# Side-chain swaps in a minibinder against a Paenibacillus PH domain protein

The target was a Pleckstrin Homology (PH) domain-containing protein from Paenibacillus, possibly a single domain of it. Its site was a surface of β-strands and adjoining loops, faced by a 63-residue minibinder.

Target sequence: MDHIAVLPYYRIQREVTGLAQEIEMNARTMTLYSDRIVTKYREFLITEVFDMSFRRMGDEGGFFYLHTSTGVFPYMVEIDPEPFIRIFQQVSIARLK

Starting binder sequence: MKIEDFSEEQKDFLDLVFYYFADETGRKEKIGLRPTEEEILEAMKRYPEVEADLKNANFTPNQ

Structure prediction before any mutation:
Amino acid sequence: MDHIAVLPYYRIQREVTGLAQEIEMNARTMTLYSDRIVTKYREFLITEVFDMSFRRMGDEGGFFYLHTSTGVFPYMVEIDPEPFIRIFQQVSIARLK
Amino acid sequence: MKIEDFSEEQKDFLDLVFYYFADETGRKEKIGLRPTEEEILEAMKRYPEVEADLKNANFTPNQ
């Protein structure tokens, strides 16, 4: 039950108010466990995730990518995900024991 | 390049790309609005690696 690391990410939600369309950024959490990564709507076994990458777009934020057996999944982040990536790498190495 | 050929999920991703572009270029009043095709193409020129990301990533709505 104990999580190892968290990474906040964001989704667009569009709202129509009168004649205008507005965009909201809804915060979500990616949570790393010893055996899995959990997001709002999806879980990945650690064995299904073989890499993580980051494409910086702003000062610290950008697009974080999970490279999995079922595809590459993008997540918008506003903080540098490098600490989260490093912890994932450590968890992956520990599982090989 | 035809923006109409992108899926709704790809267009959502492009809206996020424009969010970063608008913030970088000081166009804060544009951030809450759906960008035009010309604005998206301008943003893609600023971030040229985005085109490859559009082709390679899985843009399912459940994230």

The binder's first helix lay across target residues Ile12, Met25, Met57, Phe63 and Met76. Its third helix and tail ran past target residues Arg55, Tyr65 and Val72 to Pro74.

Every structure and binding outcome described here was computed, not measured. Each round altered the current lead, initially the starting binder, and was compared with it.

## Round 1: Arg34Gln

Predicted binding strength for Arg34Gln was far lower than for the current lead. Arg34, in a binder loop, had rested against target Arg14 despite their shared positive charge. Glutamine removed that charge, yet the variant could not be placed reliably on the target, suggesting that arginine's packing outweighed any repulsion.

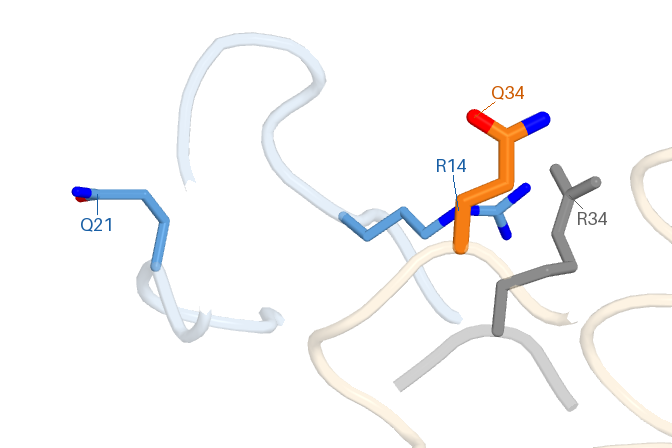
Arg34Gln, with the old side chain in gray, the new one in orange, and target Arg14 and Gln21 in blue. These views use one predicted model apiece and draw its polar contacts as dashes; the discussion ignores those that don't recur across predictions.

## Round 2: Phe13Trp

The Phe13Trp variant, modelled with the target, appeared to be a weaker binder. Phe13, in the binder's first helix, had lain against target Phe63. With tryptophan, the binding geometry became uncertain, perhaps because the larger ring did not fit.

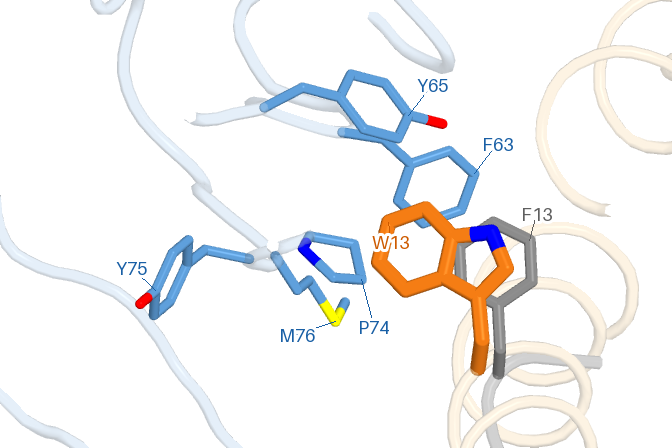
Phe13Trp beside target Phe63, Tyr65, Pro74, Tyr75 and Met76.

## Round 3: Asn56Leu

Asn56Leu left the binder's predicted hold much looser. Asn56, in its third helix, had only grazed target Val72, yet the leucine variant gave no dependable complex. So slight a contact did not explain the loss.

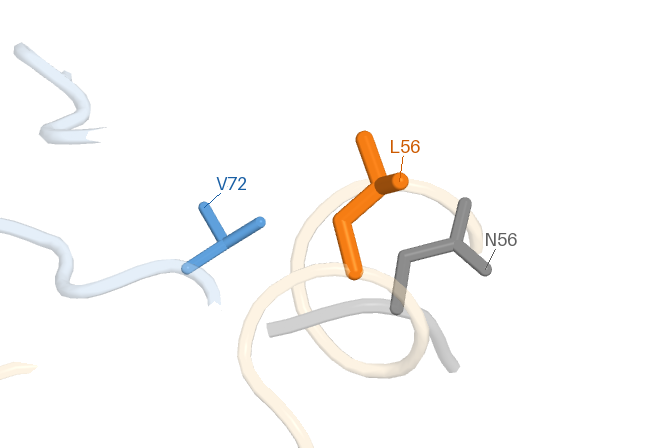
Asn56Leu near target Val72.

## Round 4: Arg34Ser

Modelling of Arg34Ser indicated impaired binding, and the variant had no well-defined position on the target. Serine was probably too short to replace the packing of the binder's loop arginine against target Arg14.

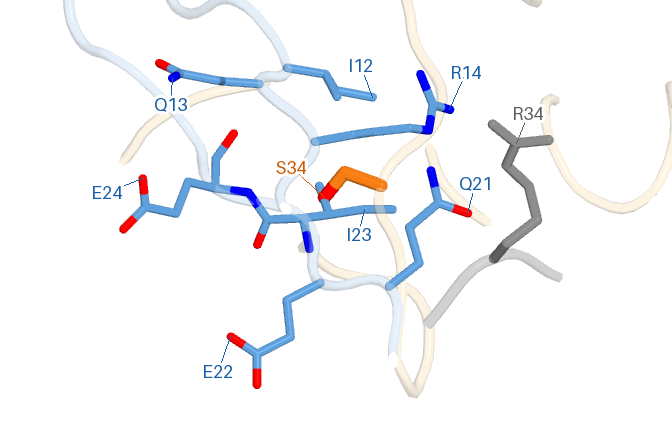
Arg34Ser laid onto the earlier design's pose, with target residues including Arg14, Gln21 and Ile23.

## Round 5: Tyr20Phe

In the Tyr20Phe variant, the predicted interaction was greatly strengthened. Tyr20, in the binder's first helix, had sat among target Met57, Gly58, Gly61, Gly62, Phe63 and Met76, hydrogen bonding to the target backbone at Gly62 and Val77. Phenylalanine gave up those bonds and the Gly58 contact but kept the remaining packing. Elsewhere, binder Arg34 gained a backbone hydrogen bond with target Gln21.

Burying a hydroxyl means stripping water from it, and the hydrogen bonds in this largely nonpolar pocket may not have repaid that cost. The variant became the current lead.

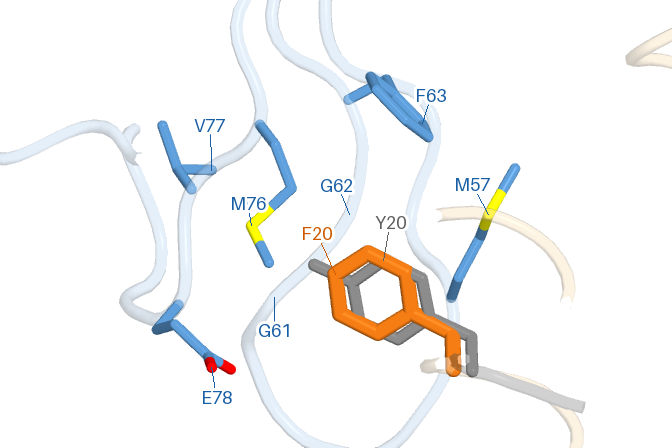
Tyr20Phe among target Met57, Gly61, Gly62, Phe63, Met76 and Val77.

## Round 6: Phe13Leu and Tyr19Lys

Computed binding strength fell sharply with Phe13Leu and Tyr19Lys. In the binder's first helix, Phe13 had contacted target Phe63, while Tyr19 had lain against target Met76 and hydrogen bonded to target Glu78. No reliable complex emerged without the two rings. Lost aromatic packing was a plausible cause, although neither swap could be blamed alone.

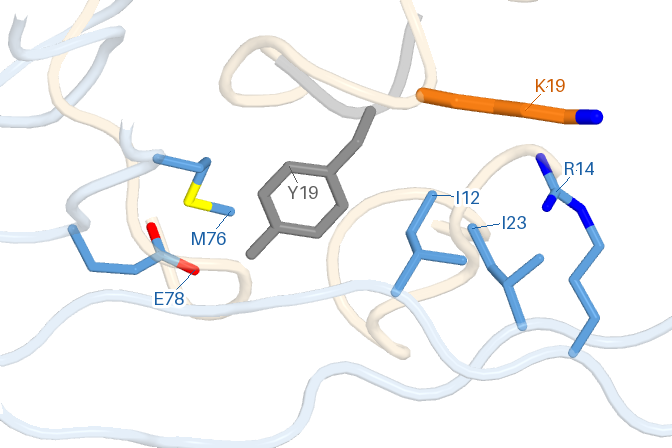
Tyr19Lys laid onto the earlier design's pose, with target residues including Met76 and Glu78.

## Round 7: Arg34Glu

The modelled Arg34Glu variant appeared to be a much weaker binder. Binder Arg34 had packed against target Arg14 and Gln21 and hydrogen bonded to the latter. Glutamate offered an opposite charge to Arg14 but scarcely reached it, and binder Asp12 lost its salt bridge to that same arginine. Reach and packing seemed to matter more in this loop than charge pairing.

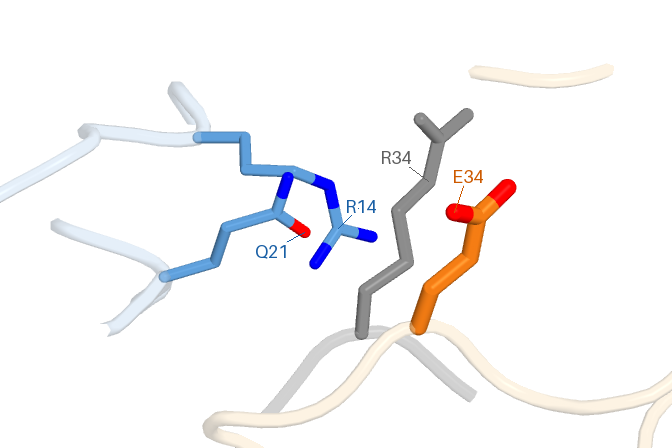
Arg34Glu with target Arg14 and Gln21.

## Round 8: Pro61Asp

Pro61Asp loosened the predicted hold considerably. Pro61, in the binder's tail, had only brushed target Arg11, whereas aspartate formed a salt bridge with target Arg42. However, binder Ala57 lost its packing against target Val72, and binder Asn58 its hydrogen bond to the backbone of target Thr70. Proline's rigid ring may have kept the tail aligned.

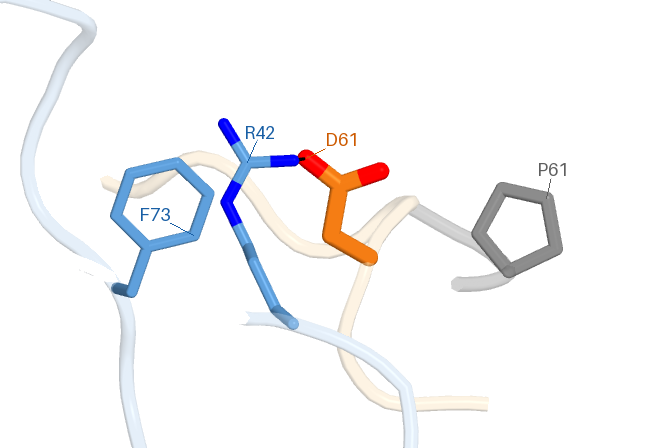
Pro61Asp with target Arg42 and Phe73, the old binder laid onto the new pose.

## Round 9: Gln63Thr

The prediction for Gln63Thr was severely impaired binding. The binder's terminal Gln63 had rested on target Tyr75 and hydrogen bonded to the backbone of target Pro74, while its own backbone bonded to target Tyr9. With threonine, the binder's placement was uncertain, possibly because the short, branched side chain could not span those contacts.

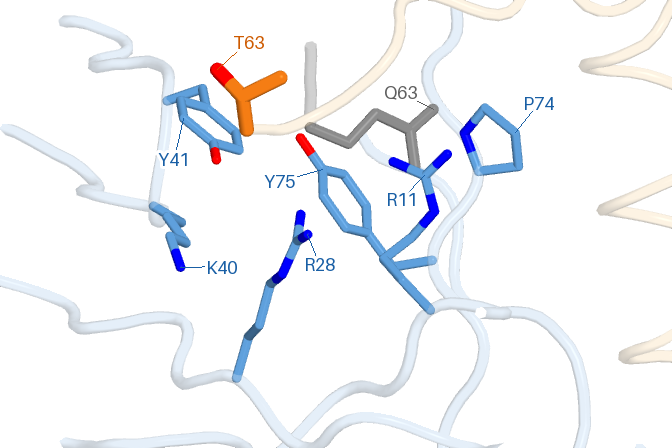
Gln63Thr laid onto the earlier design's pose, with target residues including Arg11, Pro74 and Tyr75.

## Round 10: Asp23Lys

In the Asp23Lys variant, the computed interaction was strengthened. Asp23, in the binder's first helix, had made no consistent target contact, whereas lysine formed a salt bridge with target Glu78. A longer, positive side chain probably suited this acidic edge of the site. Binder Val17 also regained contact with target Phe63, and binder Val50 met target Met57. The swap joined Tyr20Phe in the current lead.

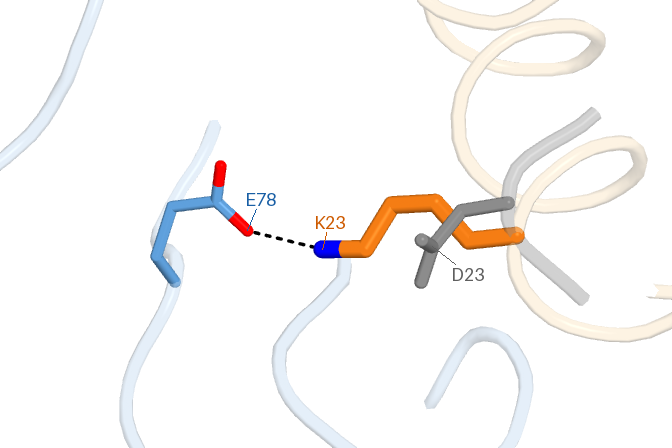
Asp23Lys with target Glu78.

## Round 11: Asn58Tyr

Predicted binding strength for Asn58Tyr was about level with the current lead. Either residue in this binder loop made a backbone-to-backbone hydrogen bond with target Val72 and lay against target Phe73. That bond needs no particular side chain, which may explain why tyrosine was tolerated. The swap was not kept.

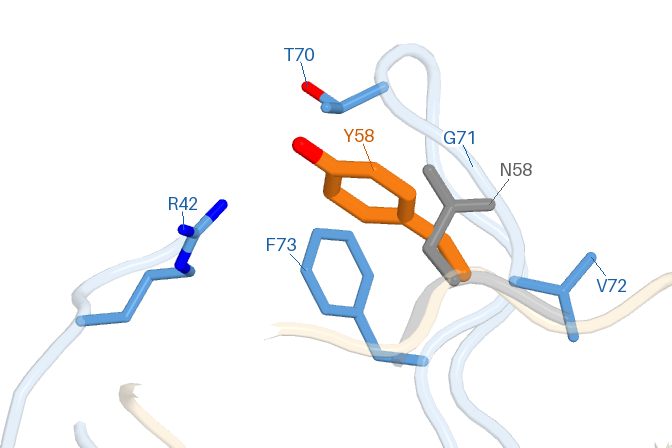
Asn58Tyr beside target Arg42, Thr70, Gly71, Val72 and Phe73.

## Round 12: Asp15Ala and Thr60Asp

Modelled with Asp15Ala and Thr60Asp, the design appeared to be a stronger binder. Position 15, in its first helix, only skimmed target Ile12 and Ile23 before and after. Position 60, in its tail, stayed near target Phe73 and exchanged a faint contact with target Arg11 for one with target Arg42.

The clearer changes lay elsewhere: binder Phe13 gained packing against target Pro74, binder Val50 met target Arg55, and binder Tyr47 hydrogen bonded to the backbone of target Gly58. Alanine may have stabilized the helix, and aspartate may have suited the nearby arginines, but their contributions could not be separated. Both swaps entered the current lead.

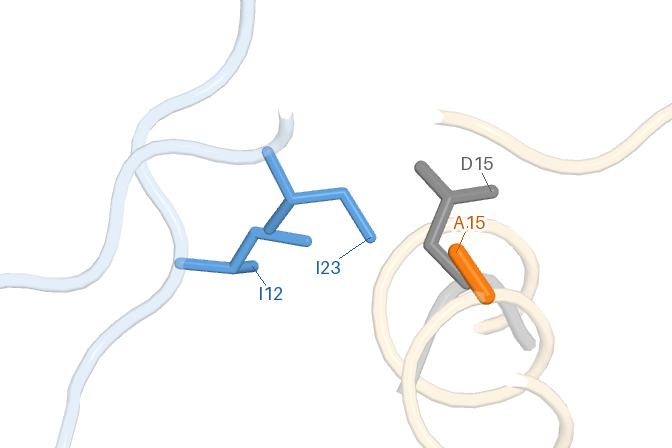
Asp15Ala with target Ile12 and Ile23.

## Round 13: Phe13Val

Phe13Val left the computed hold far looser. The binder's Phe13 ring had spanned target Phe63, Pro74 and Tyr75, of which valine reached only Phe63. Binder Leu54 also lost contact with target Phe63. Valine was probably too small to fill this hydrophobic patch.

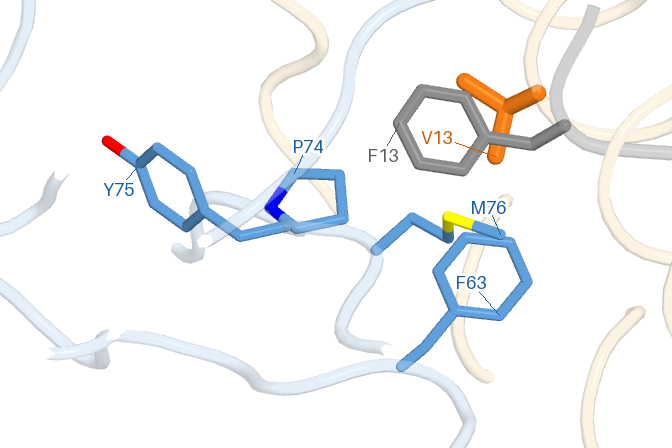
Phe13Val with target Phe63, Pro74, Tyr75 and Met76.

## Round 14: Arg34Gly

Modelling of Arg34Gly indicated greatly impaired binding. Binder Arg34 had packed against target Gln21 and shared a backbone hydrogen bond with it. Glycine made only glancing contact with target Gln21 and Ile23. Removing the side chain may have cost packing and left the loop too flexible to keep its backbone paired.

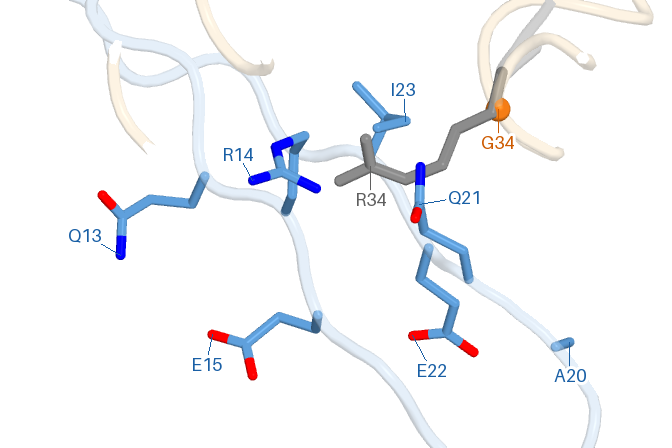
Arg34Gly with target residues including Arg14, Gln21 and Ile23.

## Round 15: Glu8Pro and Asp60Gly

With Glu8Pro and Asp60Gly, the predicted interaction was weakened. Position 8, in the binder's first helix, hardly met target Arg14 with either residue. In the tail, glycine traded marginal contacts with target Arg42 and Phe73 for one with target Arg11. Binder Phe13, Val17 and Val50 each lost some packing. The direct contacts did not explain the decline, and neither swap was tested alone.

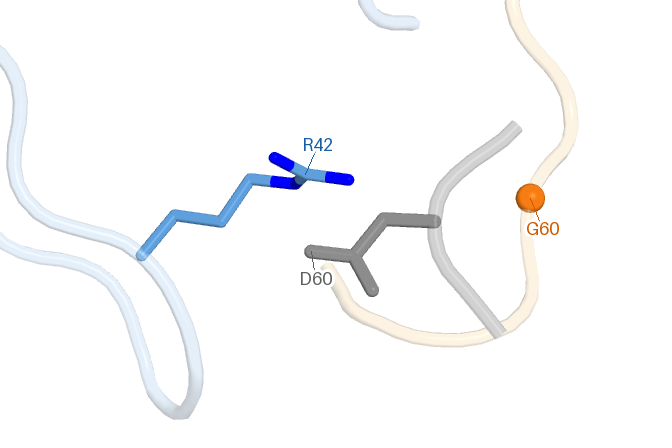
Asp60Gly near target Arg42.

## Round 16: Lys23Glu and Gln63Phe

Expected binding strength with Lys23Glu and Gln63Phe was far lower than for the current lead. Glutamate at binder position 23 lost the salt bridge with target Glu78. At the binder's terminus, phenylalanine packed against target Arg11, Phe73, Pro74 and Tyr75 and made new backbone hydrogen bonds, but the bonds to target Tyr9 and Pro74 disappeared. The added packing apparently did not compensate, though either swap could have caused the loss.

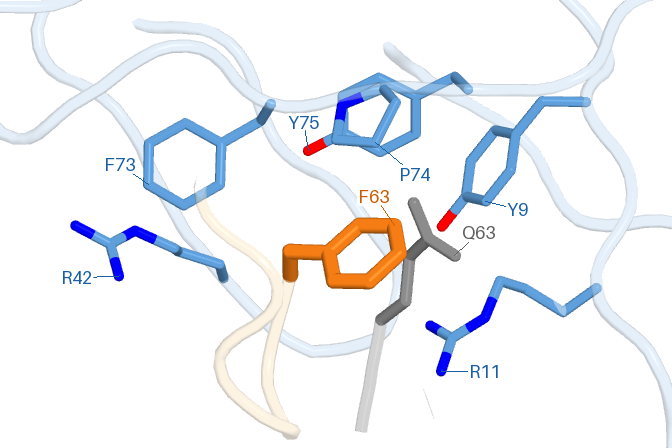
Gln63Phe among target Tyr9, Arg11, Arg42, Phe73, Pro74 and Tyr75.

## Round 17: Tyr47Met and Asn58Ile

The modelled variant carrying Tyr47Met and Asn58Ile, both in binder loops, appeared to bind much more weakly. Methionine kept tyrosine's contact with target Met57 but lost its hydrogen bond to the backbone of target Gly58. Isoleucine preserved the backbone pairing with target Val72 but lacked asparagine's additional hydrogen bond to it. Either missing polar group may have mattered.

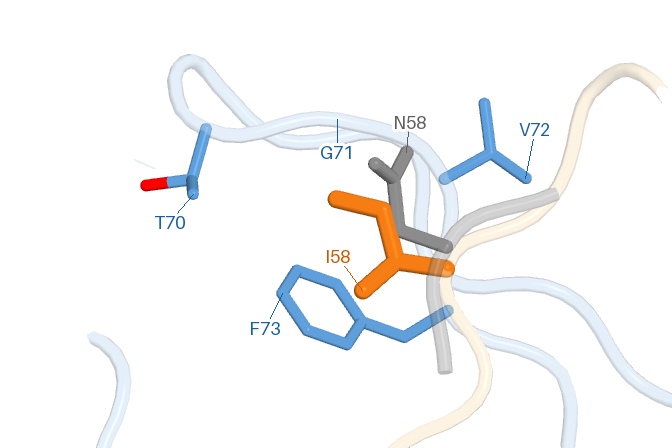
Asn58Ile beside target Thr70, Gly71, Val72 and Phe73.

## The best design

The design from round 12 ranked highest in the series. It carried Asp15Ala, Tyr20Phe, Asp23Lys and Thr60Asp, and was predicted to bind far better than the starting binder, with a confidently modelled interface.

Final binder sequence: MKIEDFSEEQKDFLALVFYFFAKETGRKEKIGLRPTEEEILEAMKRYPEVEADLKNANFDPNQ

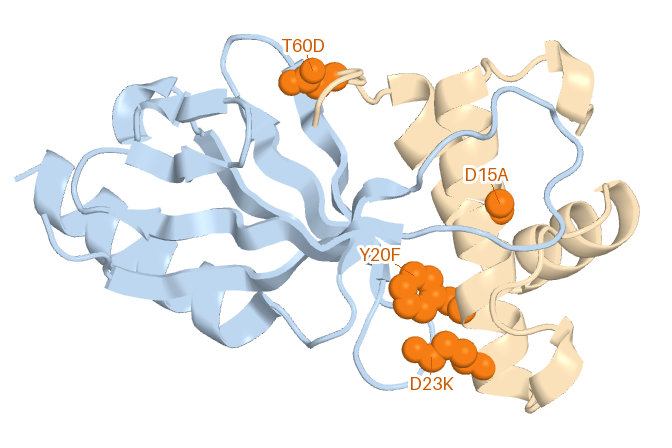
The final complex, with the target in pale blue, the binder in pale orange, and side chains that differ from the start as orange spheres.

## What the target wants from a binder

The predictions favored a hydrophobic face on the binder's first helix, with Phe13, Leu16, Val17 and Phe20 covering target Phe63 and its surroundings. Phenylalanine was preferred to tryptophan or valine at binder position 13, and to tyrosine at position 20. Beside this core, a positive side chain at binder position 23 suited target Glu78, which binder Tyr19 also engaged.

At the edges, the favored binder kept Arg34 against target Gln21, Tyr47 against target Met57 and Gly58, and Asp53 paired with target Arg55. Its tail paired backbones with target Val72 through position 58, where asparagine and tyrosine served about equally, and retained Pro61 and Gln63.

The predictions argued against replacing binder Arg34 with a shorter or acidic residue, and against leucine at binder position 56, aspartate at 61 or threonine at 63. A new salt bridge or broader packing did not ensure better predicted binding when existing contacts were lost in exchange.